# Editing a nanobody against a DUF1840 protein

The target was a DUF1840 domain-containing protein from Gammaproteobacteria.

Target sequence: MLVTFKTKYYSEITLFGHIATHLLNIMGHSGTVPGAFRPEELPAALQKLMIAVDDKTNMTTDTTIDDDNDDEHDVSLRSRALPVIALLQSAIDANVNVMWE

Starting nanobody, numbered sequentially rather than by an antibody scheme: QLQLVESGGGLVQPGGSLRLSCEASGFSISRYPMGWYRQAPGKQRELVAYIYTDGRAKYADSVKGRFTISRDNAKNTVYLQMNSLRPEDTAIYYCAKLLFVGGRWEADYWGKGTPVTVSS

This is the structural model for those sequences.
Amino acid sequence: MLVTFKTKYYSEITLFGHIATHLLNIMGHSGTVPGAFRPEELPAALQKLMIAVDDKTNMTTDTTIDDDNDDEHDVSLRSRALPVIALLQSAIDANVNVMWE
Amino acid sequence: QLQLVESGGGLVQPGGSLRLSCEASGFSISRYPMGWYRQAPGKQRELVAYIYTDGRAKYADSVKGRFTISRDNAKNTVYLQMNSLRPEDTAIYYCAKLLFVGGRWEADYWGKGTPVTVSS
Repeated sequence: MLVTFKTKYYSEITLFGHIATHLLNIMGHSGTVPGAFRPEELPAALQKLMIAVDDKTNMTTDTTIDDDNDDEHDVSLRSRALPVIALLQSAIDANVNVMWE
Repeated sequence: QLQLVESGGGLVQPGGSLRLSCEASGFSISRYPMGWYRQAPGKQRELVAYIYTDGRAKYADSVKGRFTISRDNAKNTVYLQMNSLRPEDTAIYYCAKLLFVGGRWEADYWGKGTPVTVSS
């Protein structure tokens, strides 16, 4: 299952459904699909995601593993969060919603 | 047209205190993380403190326990209270509107800066 995040002025971000749900849960959303954040909800959602990546709270396997192998699953979660952060920052600047389906 | 205007810098003796202010215009700080950078002569600009929209703050190890960042969203202003100042705190201090890019903080906008000199 794929989930695509969309906003008016930024490229779409498509993720596997369980990754998208996990990121949405970090952002304080139940993870139901489809869904949306109104513009006024975006700063709080962004902050939760930024804290998680900055503090590495929900990406513990990425922060505790510094070895010769990149686990695509663990790296993929952190790697997927960064583009979603960029999409949210664009939506906040433009004062538009973010949706996913 | 976004602007950030820093003030409150000056000359102070070691052990002294200063409070920096940063007034924002053209955007609401309530929607963005904000930060203070400093740049000492001949050195790279470094992020010393940042504050999330809800008031949660983070500090560089070199200033932790001595500096306090705060925000007043009603005045669209960010503050940096600097206590127990040391000569190594001498720098130009810049307020910034922050982005999180590629896993690190970057300044989207910053002001002209306010100079701070700590010297006996």

All structures and binding outcomes described here were computed, and none was measured.

## Trial 1: Y50F+Y52R

When Y50F+Y52R was introduced, predicted binding became far looser. In the starting design, both CDR2 tyrosines hydrogen-bonded to target D54, and Y52 also lay against target Q47 and I51. The variant lacked both hydroxyls and could not be placed reliably on the target. The starting sequence remained the working design.

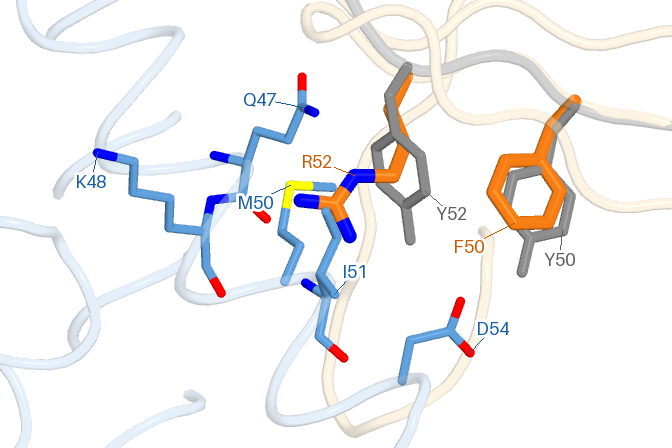
Y50F+Y52R overlaid on the earlier pose near target Q47, M50, I51 and D54, with old side chains gray, new ones orange and target residues blue. Throughout, dashed lines are the polar contacts of just the one model drawn; the text goes by what most predictions agree on, which may be fewer bonds.

## Trial 2: Y50K+Y52M

Grafting Y50K+Y52M onto the working design greatly loosened its modelled grip. Flexible chains replaced the rings that had presented hydroxyls to target D54, and no dependable pose emerged. A positive charge offered to that aspartate was apparently no substitute, and the pair was dropped.

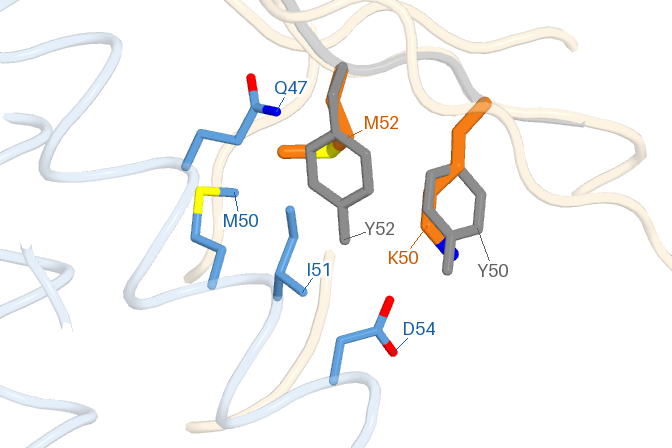
Y50K+Y52M overlaid on the earlier pose, with target Q47, M50, I51 and D54.

## Trial 3: K97N

Incorporating K97N sharply reduced predicted affinity. The CDR3 lysine had formed a salt bridge with target D93, which also lay near the binder's D108. The shorter, neutral asparagine could not form that bridge and may have left the acids repelling each other. Its pose was uncertain, and K97 stayed.

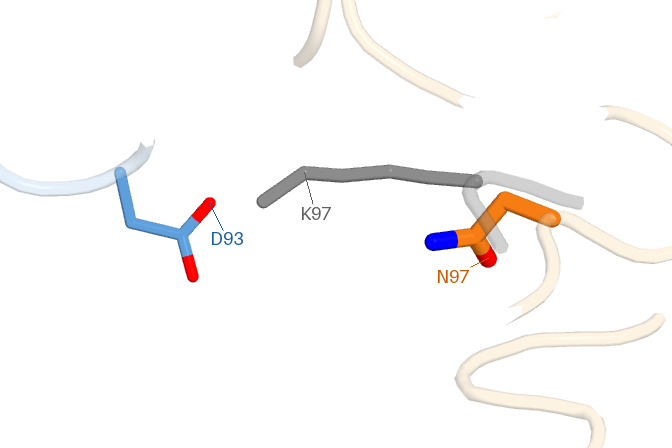
K97N beside target D93.

## Trial 4: Y52R

Relative to the working design, Y52R made the nanobody a far poorer predicted binder. Even with Y50 intact, replacing Y52 left no credible pose. Arginine might have paired with target D54, but probably could not reproduce the ring's fit against target Q47 and I51. Tyrosine was retained.

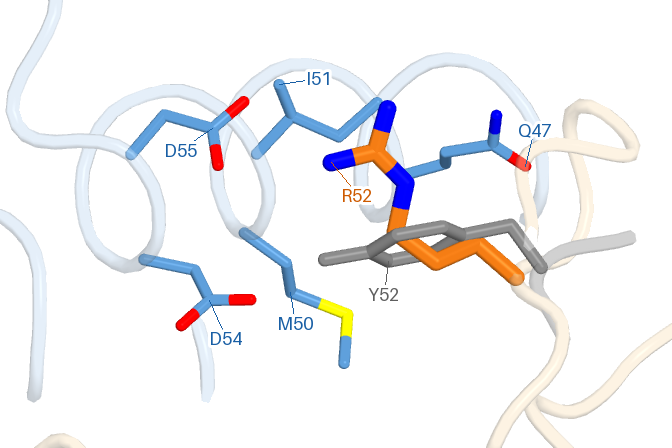
Y52R overlaid on the earlier pose, with target Q47, M50, I51, D54 and D55.

## Trial 5: K97Y

With K97Y, computed binding was much looser. Tyrosine offered reach and a hydrogen-bond donor but no charge for target D93, and the binding geometry became uncertain. Together with K97N, this discarded edit suggested that the positive charge mattered.

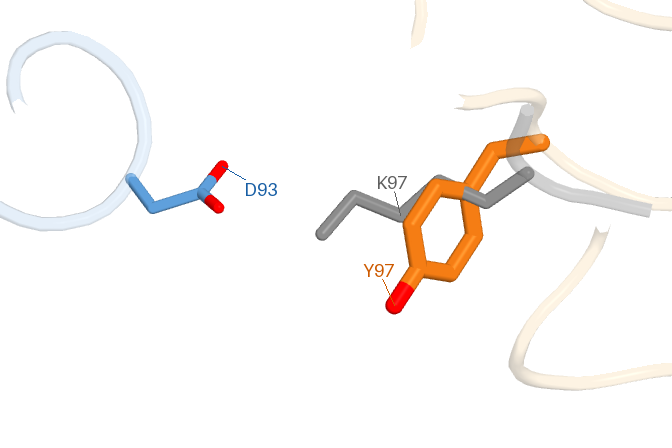
K97Y beside target D93.

## Trial 6: Y52F+R56K

Adding Y52F+R56K loosened the predicted grip. Phenylalanine lacked the hydroxyl that had bonded to target D54, while lysine replaced an arginine resting on target I51. No reliable pose resulted, and neither edit was kept. The loss was milder than with Y52R, perhaps because the ring survived, although the edits were not separated.

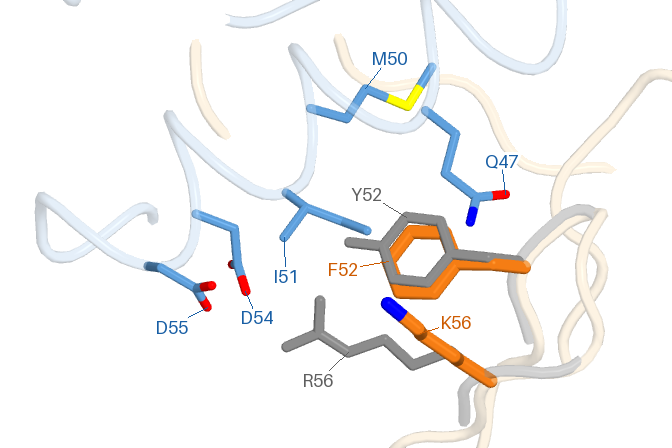
Y52F+R56K among target Q47, M50, I51, D54 and D55.

## Trial 7: K58R

Incorporating K58R boosted predicted affinity, and the edit joined the working design. The CDR2 lysine had formed a salt bridge with target D55, whereas arginine only grazed target D54. The binder's F100 also lost its contact with target M50. These changes did not explain the gain.

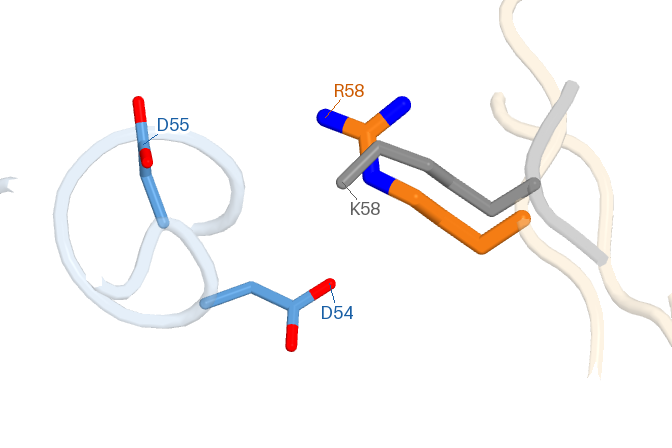
K58R near target D54 and D55.

## Trial 8: R56Q

R56Q made the nanobody a better predicted binder and was carried forward. Arginine had rested on target I51, while glutamine merely brushed target Q47 and I51. Elsewhere, R58 gained a salt bridge to target D55, Y50 settled against target D54, and F100 regained target M50. A smaller, neutral residue at this CDR2 position may have let its neighbours seat better.

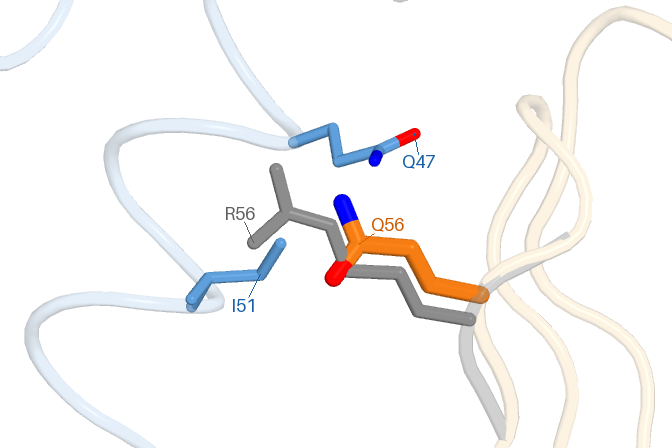
R56Q near target Q47 and I51.

## Trial 9: R31L

When R31L was introduced, modelled binding loosened. The CDR1 arginine had lain against target P43 and I92 and hydrogen-bonded to the target's I92 backbone and N95. Leucine, whose side chain cannot form such bonds, scarcely reached target P43 and I92. The R58 salt bridge and W105's packing against target D54 also disappeared. R31 was kept.

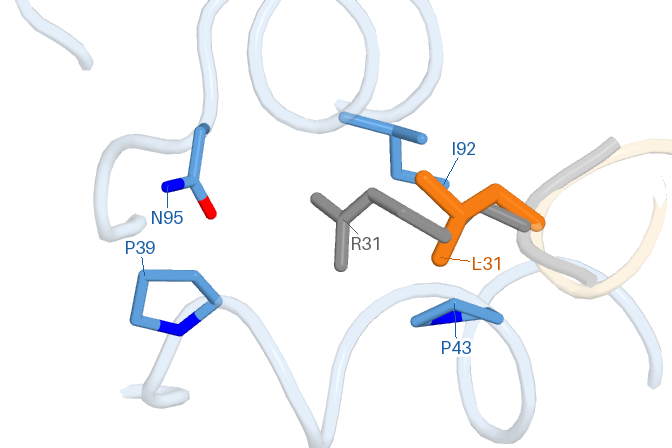
R31L with target P39, P43, I92 and N95.

## Trial 10: W105E

Grafting W105E onto the working design severely weakened its predicted grip. The CDR3 tryptophan had covered target M50 and D54 and hydrogen-bonded to the latter. Glutamate gave no trustworthy pose, plausibly because it removed that cover and brought a negative charge toward the aspartate. It was rejected.

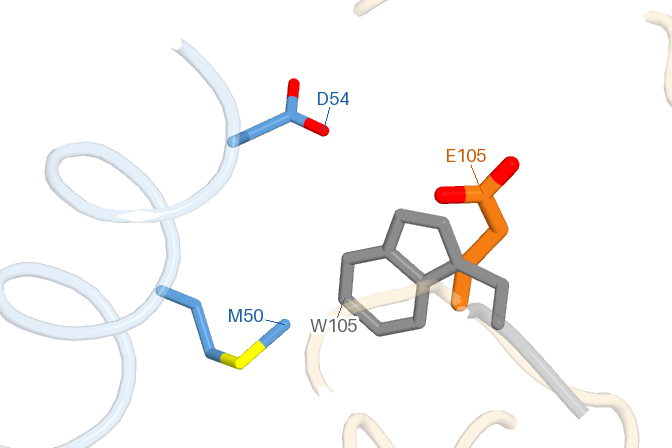
W105E beside target M50 and D54.

## Trial 11: Y52L

Incorporating Y52L greatly reduced computed affinity and was not pursued. Leucine still met target Q47 and I51 but lost target M50 and the hydrogen bond to target D54. The binder shifted, picking up target T57 and M59 while losing the salt bridges made by its R58 and K97. Hydrophobic bulk alone seemed unable to hold the original pose.

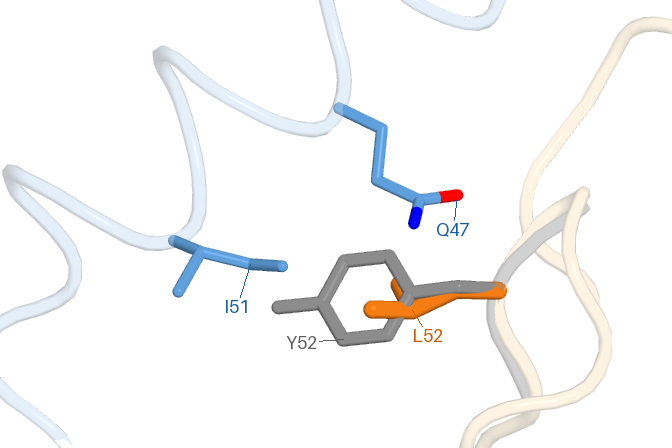
Y52L with target Q47 and I51, the old binder overlaid on the new pose.

## Trial 12: W105H

Relative to the working design, W105H gave a roughly equivalent predicted binder, so W105 stayed. Histidine gave up target D54 but still lay against target M50, and its backbone bonded to target N58. New contacts with target D55 and M59 may have offset losses that included Y52's hydrogen bond to target D54. Unlike glutamate, a smaller aromatic ring appeared sufficient.

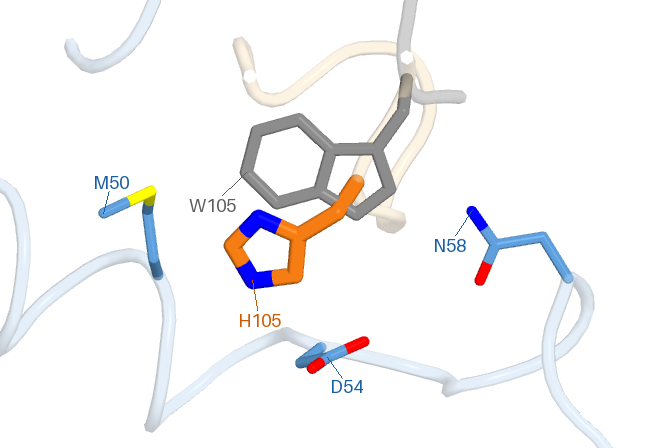
W105H with target M50, D54 and N58.

## Trial 13: R58K

When R58K was introduced, predicted binding became looser. Arginine's salt bridge to target D55 gave way to glancing contacts with target D54 and M59, and F100 lost target M50. The preference for arginine matched trial 7, and R58 remained.

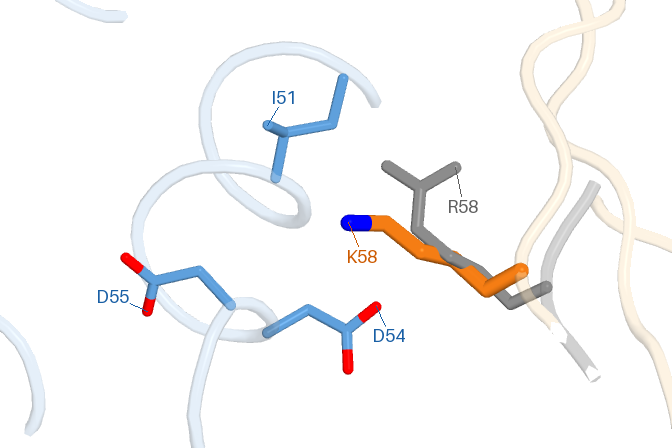
R58K near target I51, D54 and D55.

## Trial 14: Y50V

Placing Y50V in the working design greatly loosened its modelled grip. Tyrosine had both pressed against and hydrogen-bonded to target D54, whereas the short, nonpolar valine met target M59. R58 switched from target D55 to D54, and the binder's Y52 and W105 each lost some packing. Y50, which stayed, appeared to help organize this patch.

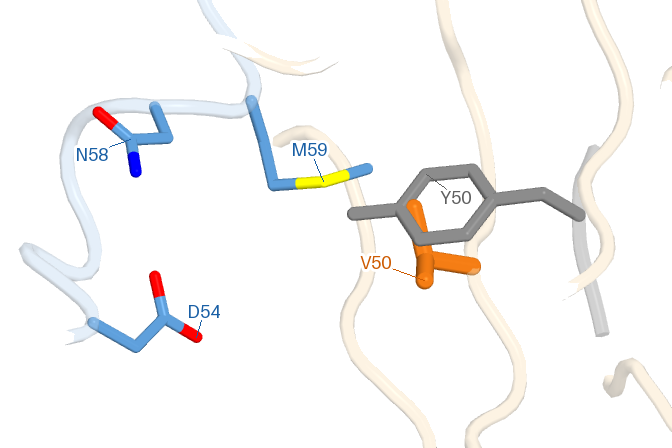
Y50V with target D54, N58 and M59.

## Trial 15: T53P+L99K

Incorporating T53P+L99K raised predicted affinity, and both edits entered the working design. In CDR2, proline traded threonine's backbone and side-chain hydrogen bonds to target Q47 for packing against it. In CDR3, lysine only skimmed target Q89, where leucine had rested. Proline may have stiffened its loop, and lysine may have suited the acidic target, but the contacts did not explain the gain, and neither edit could be credited alone.

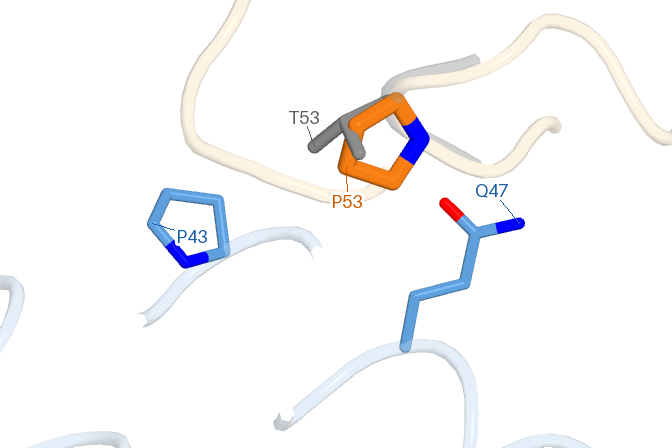
T53P near target P43 and Q47.

## Trial 16: R58Y

R58Y left the nanobody about as good a predicted binder as before and was not adopted. Tyrosine exchanged the salt bridge to target D55 for packing against target K56. Y50 moved its packing from target D54 to M59, and P53 lost target Q47. The salt bridge therefore seemed replaceable.

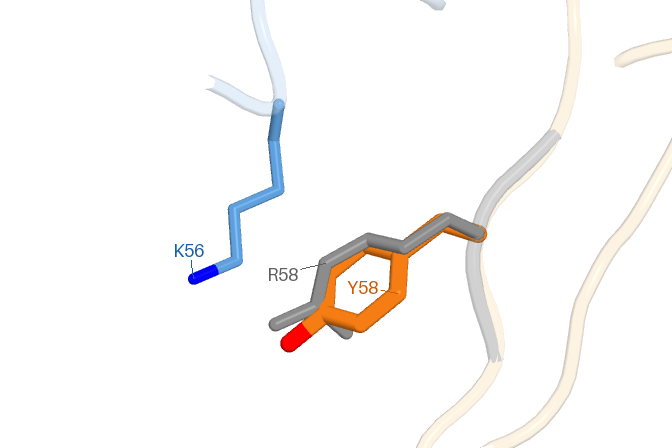
R58Y beside target K56, the old binder overlaid on the new pose.

## Trial 17: Y50Q+Q56S

With Y50Q+Q56S, computed binding was far looser. Q50 lost tyrosine's hold on target D54 and found no stable partner, while S56 only brushed target Q47. The binder shifted, drawing P33 off target M50 and Y52 off target M50 and I51. Given Y50V, loss of the tyrosine was the likelier cause, though this trial did not isolate it. Both edits were dropped.

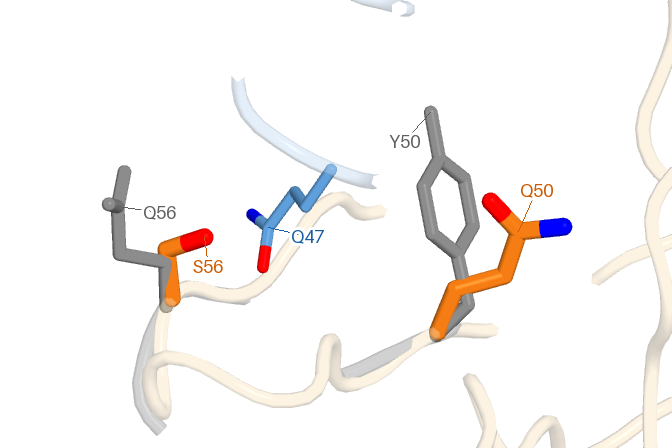
Y50Q+Q56S with target Q47, the old binder overlaid on the new pose.

## Trial 18: Q56R+R58K

Grafting Q56R+R58K onto the working design weakened its predicted grip. The restored residues resumed their starting contacts, R56 against target I51 and K58 bridging to target D55. However, Y50 lost its packing on target D54, W105 its hydrogen bond there, and P53 its contact with target Q47. The cost seemed to fall on neighbouring residues, and Q56 and R58 were kept.

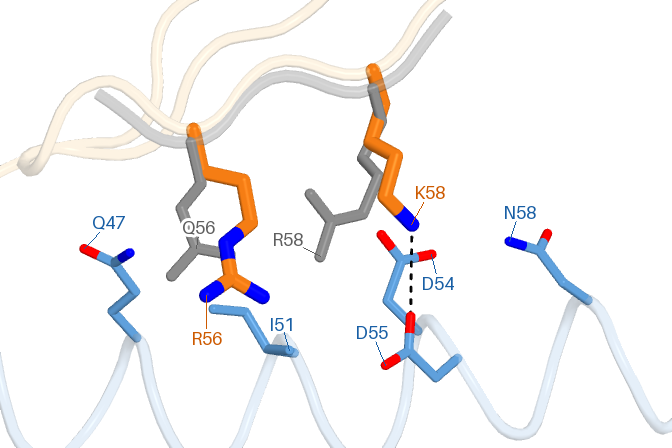
Q56R+R58K among target Q47, I51, D54, D55 and N58.

## Trial 19: Y32E

Incorporating Y32E sharply lowered expected affinity. The CDR1 tyrosine had lain on target I92 and hydrogen-bonded to target D93. Glutamate, probably repelled by that aspartate, made no lasting contact, while R31 lost target I92 and P33 lost target M50. The edit was rejected.

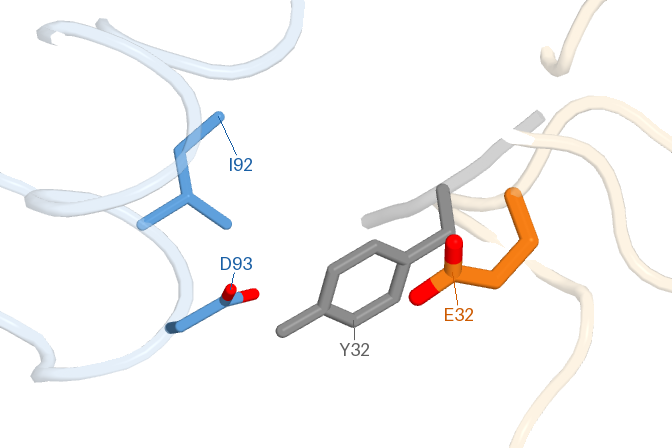
Y32E beside target I92 and D93.

## The design with T53P+R56Q+K58R+L99K

The best design was the one reached in trial 15. It was predicted to bind far better than the starting nanobody, and its interface was modelled with confidence.

Final sequence: QLQLVESGGGLVQPGGSLRLSCEASGFSISRYPMGWYRQAPGKQRELVAYIYPDGQARYADSVKGRFTISRDNAKNTVYLQMNSLRPEDTAIYYCAKLKFVGGRWEADYWGKGTPVTVSS

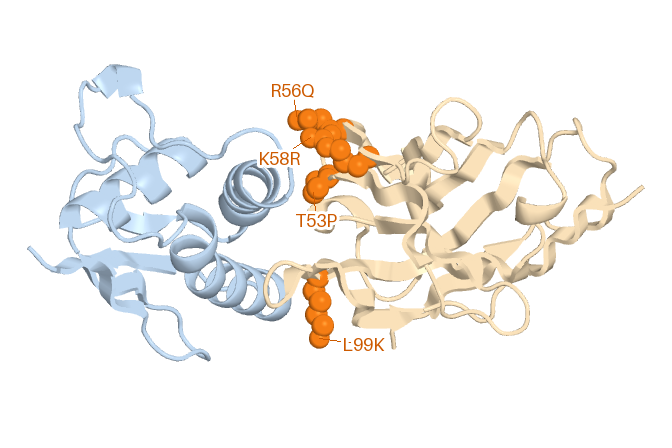
The whole final complex, with the target pale blue, the binder pale orange and the side chains changed by T53P+R56Q+K58R+L99K as orange spheres.

## What the target asked of a binder

The predictions favored aromatic side chains around the target helix bearing Q47, M50, I51 and D54. Binder positions 50 and 52 did best with tyrosine, which combined a ring with a hydroxyl, while position 105 accepted tryptophan or histidine. The binder's F100 spanned this helix and target L82, I85 and Q89, its P33 met target M50, and its own D54 bonded to target Q47, though no edit tested these residues.

Around target I92 and D93, the predictions favored arginine at binder position 31, tyrosine at 32 and a positively charged lysine at 97. Elsewhere on the binder, they preferred neutral glutamine to arginine at 56, and arginine to lysine at 58, where tyrosine served about as well as arginine. Proline at 53 and lysine at 99 were favored as a pair.

The changes to avoid, judged by predicted binding, were nonaromatic residues at binder position 50 or 52, neutral residues at 97, and acidic ones at 32 or 105, where the binder faced the target's aspartates.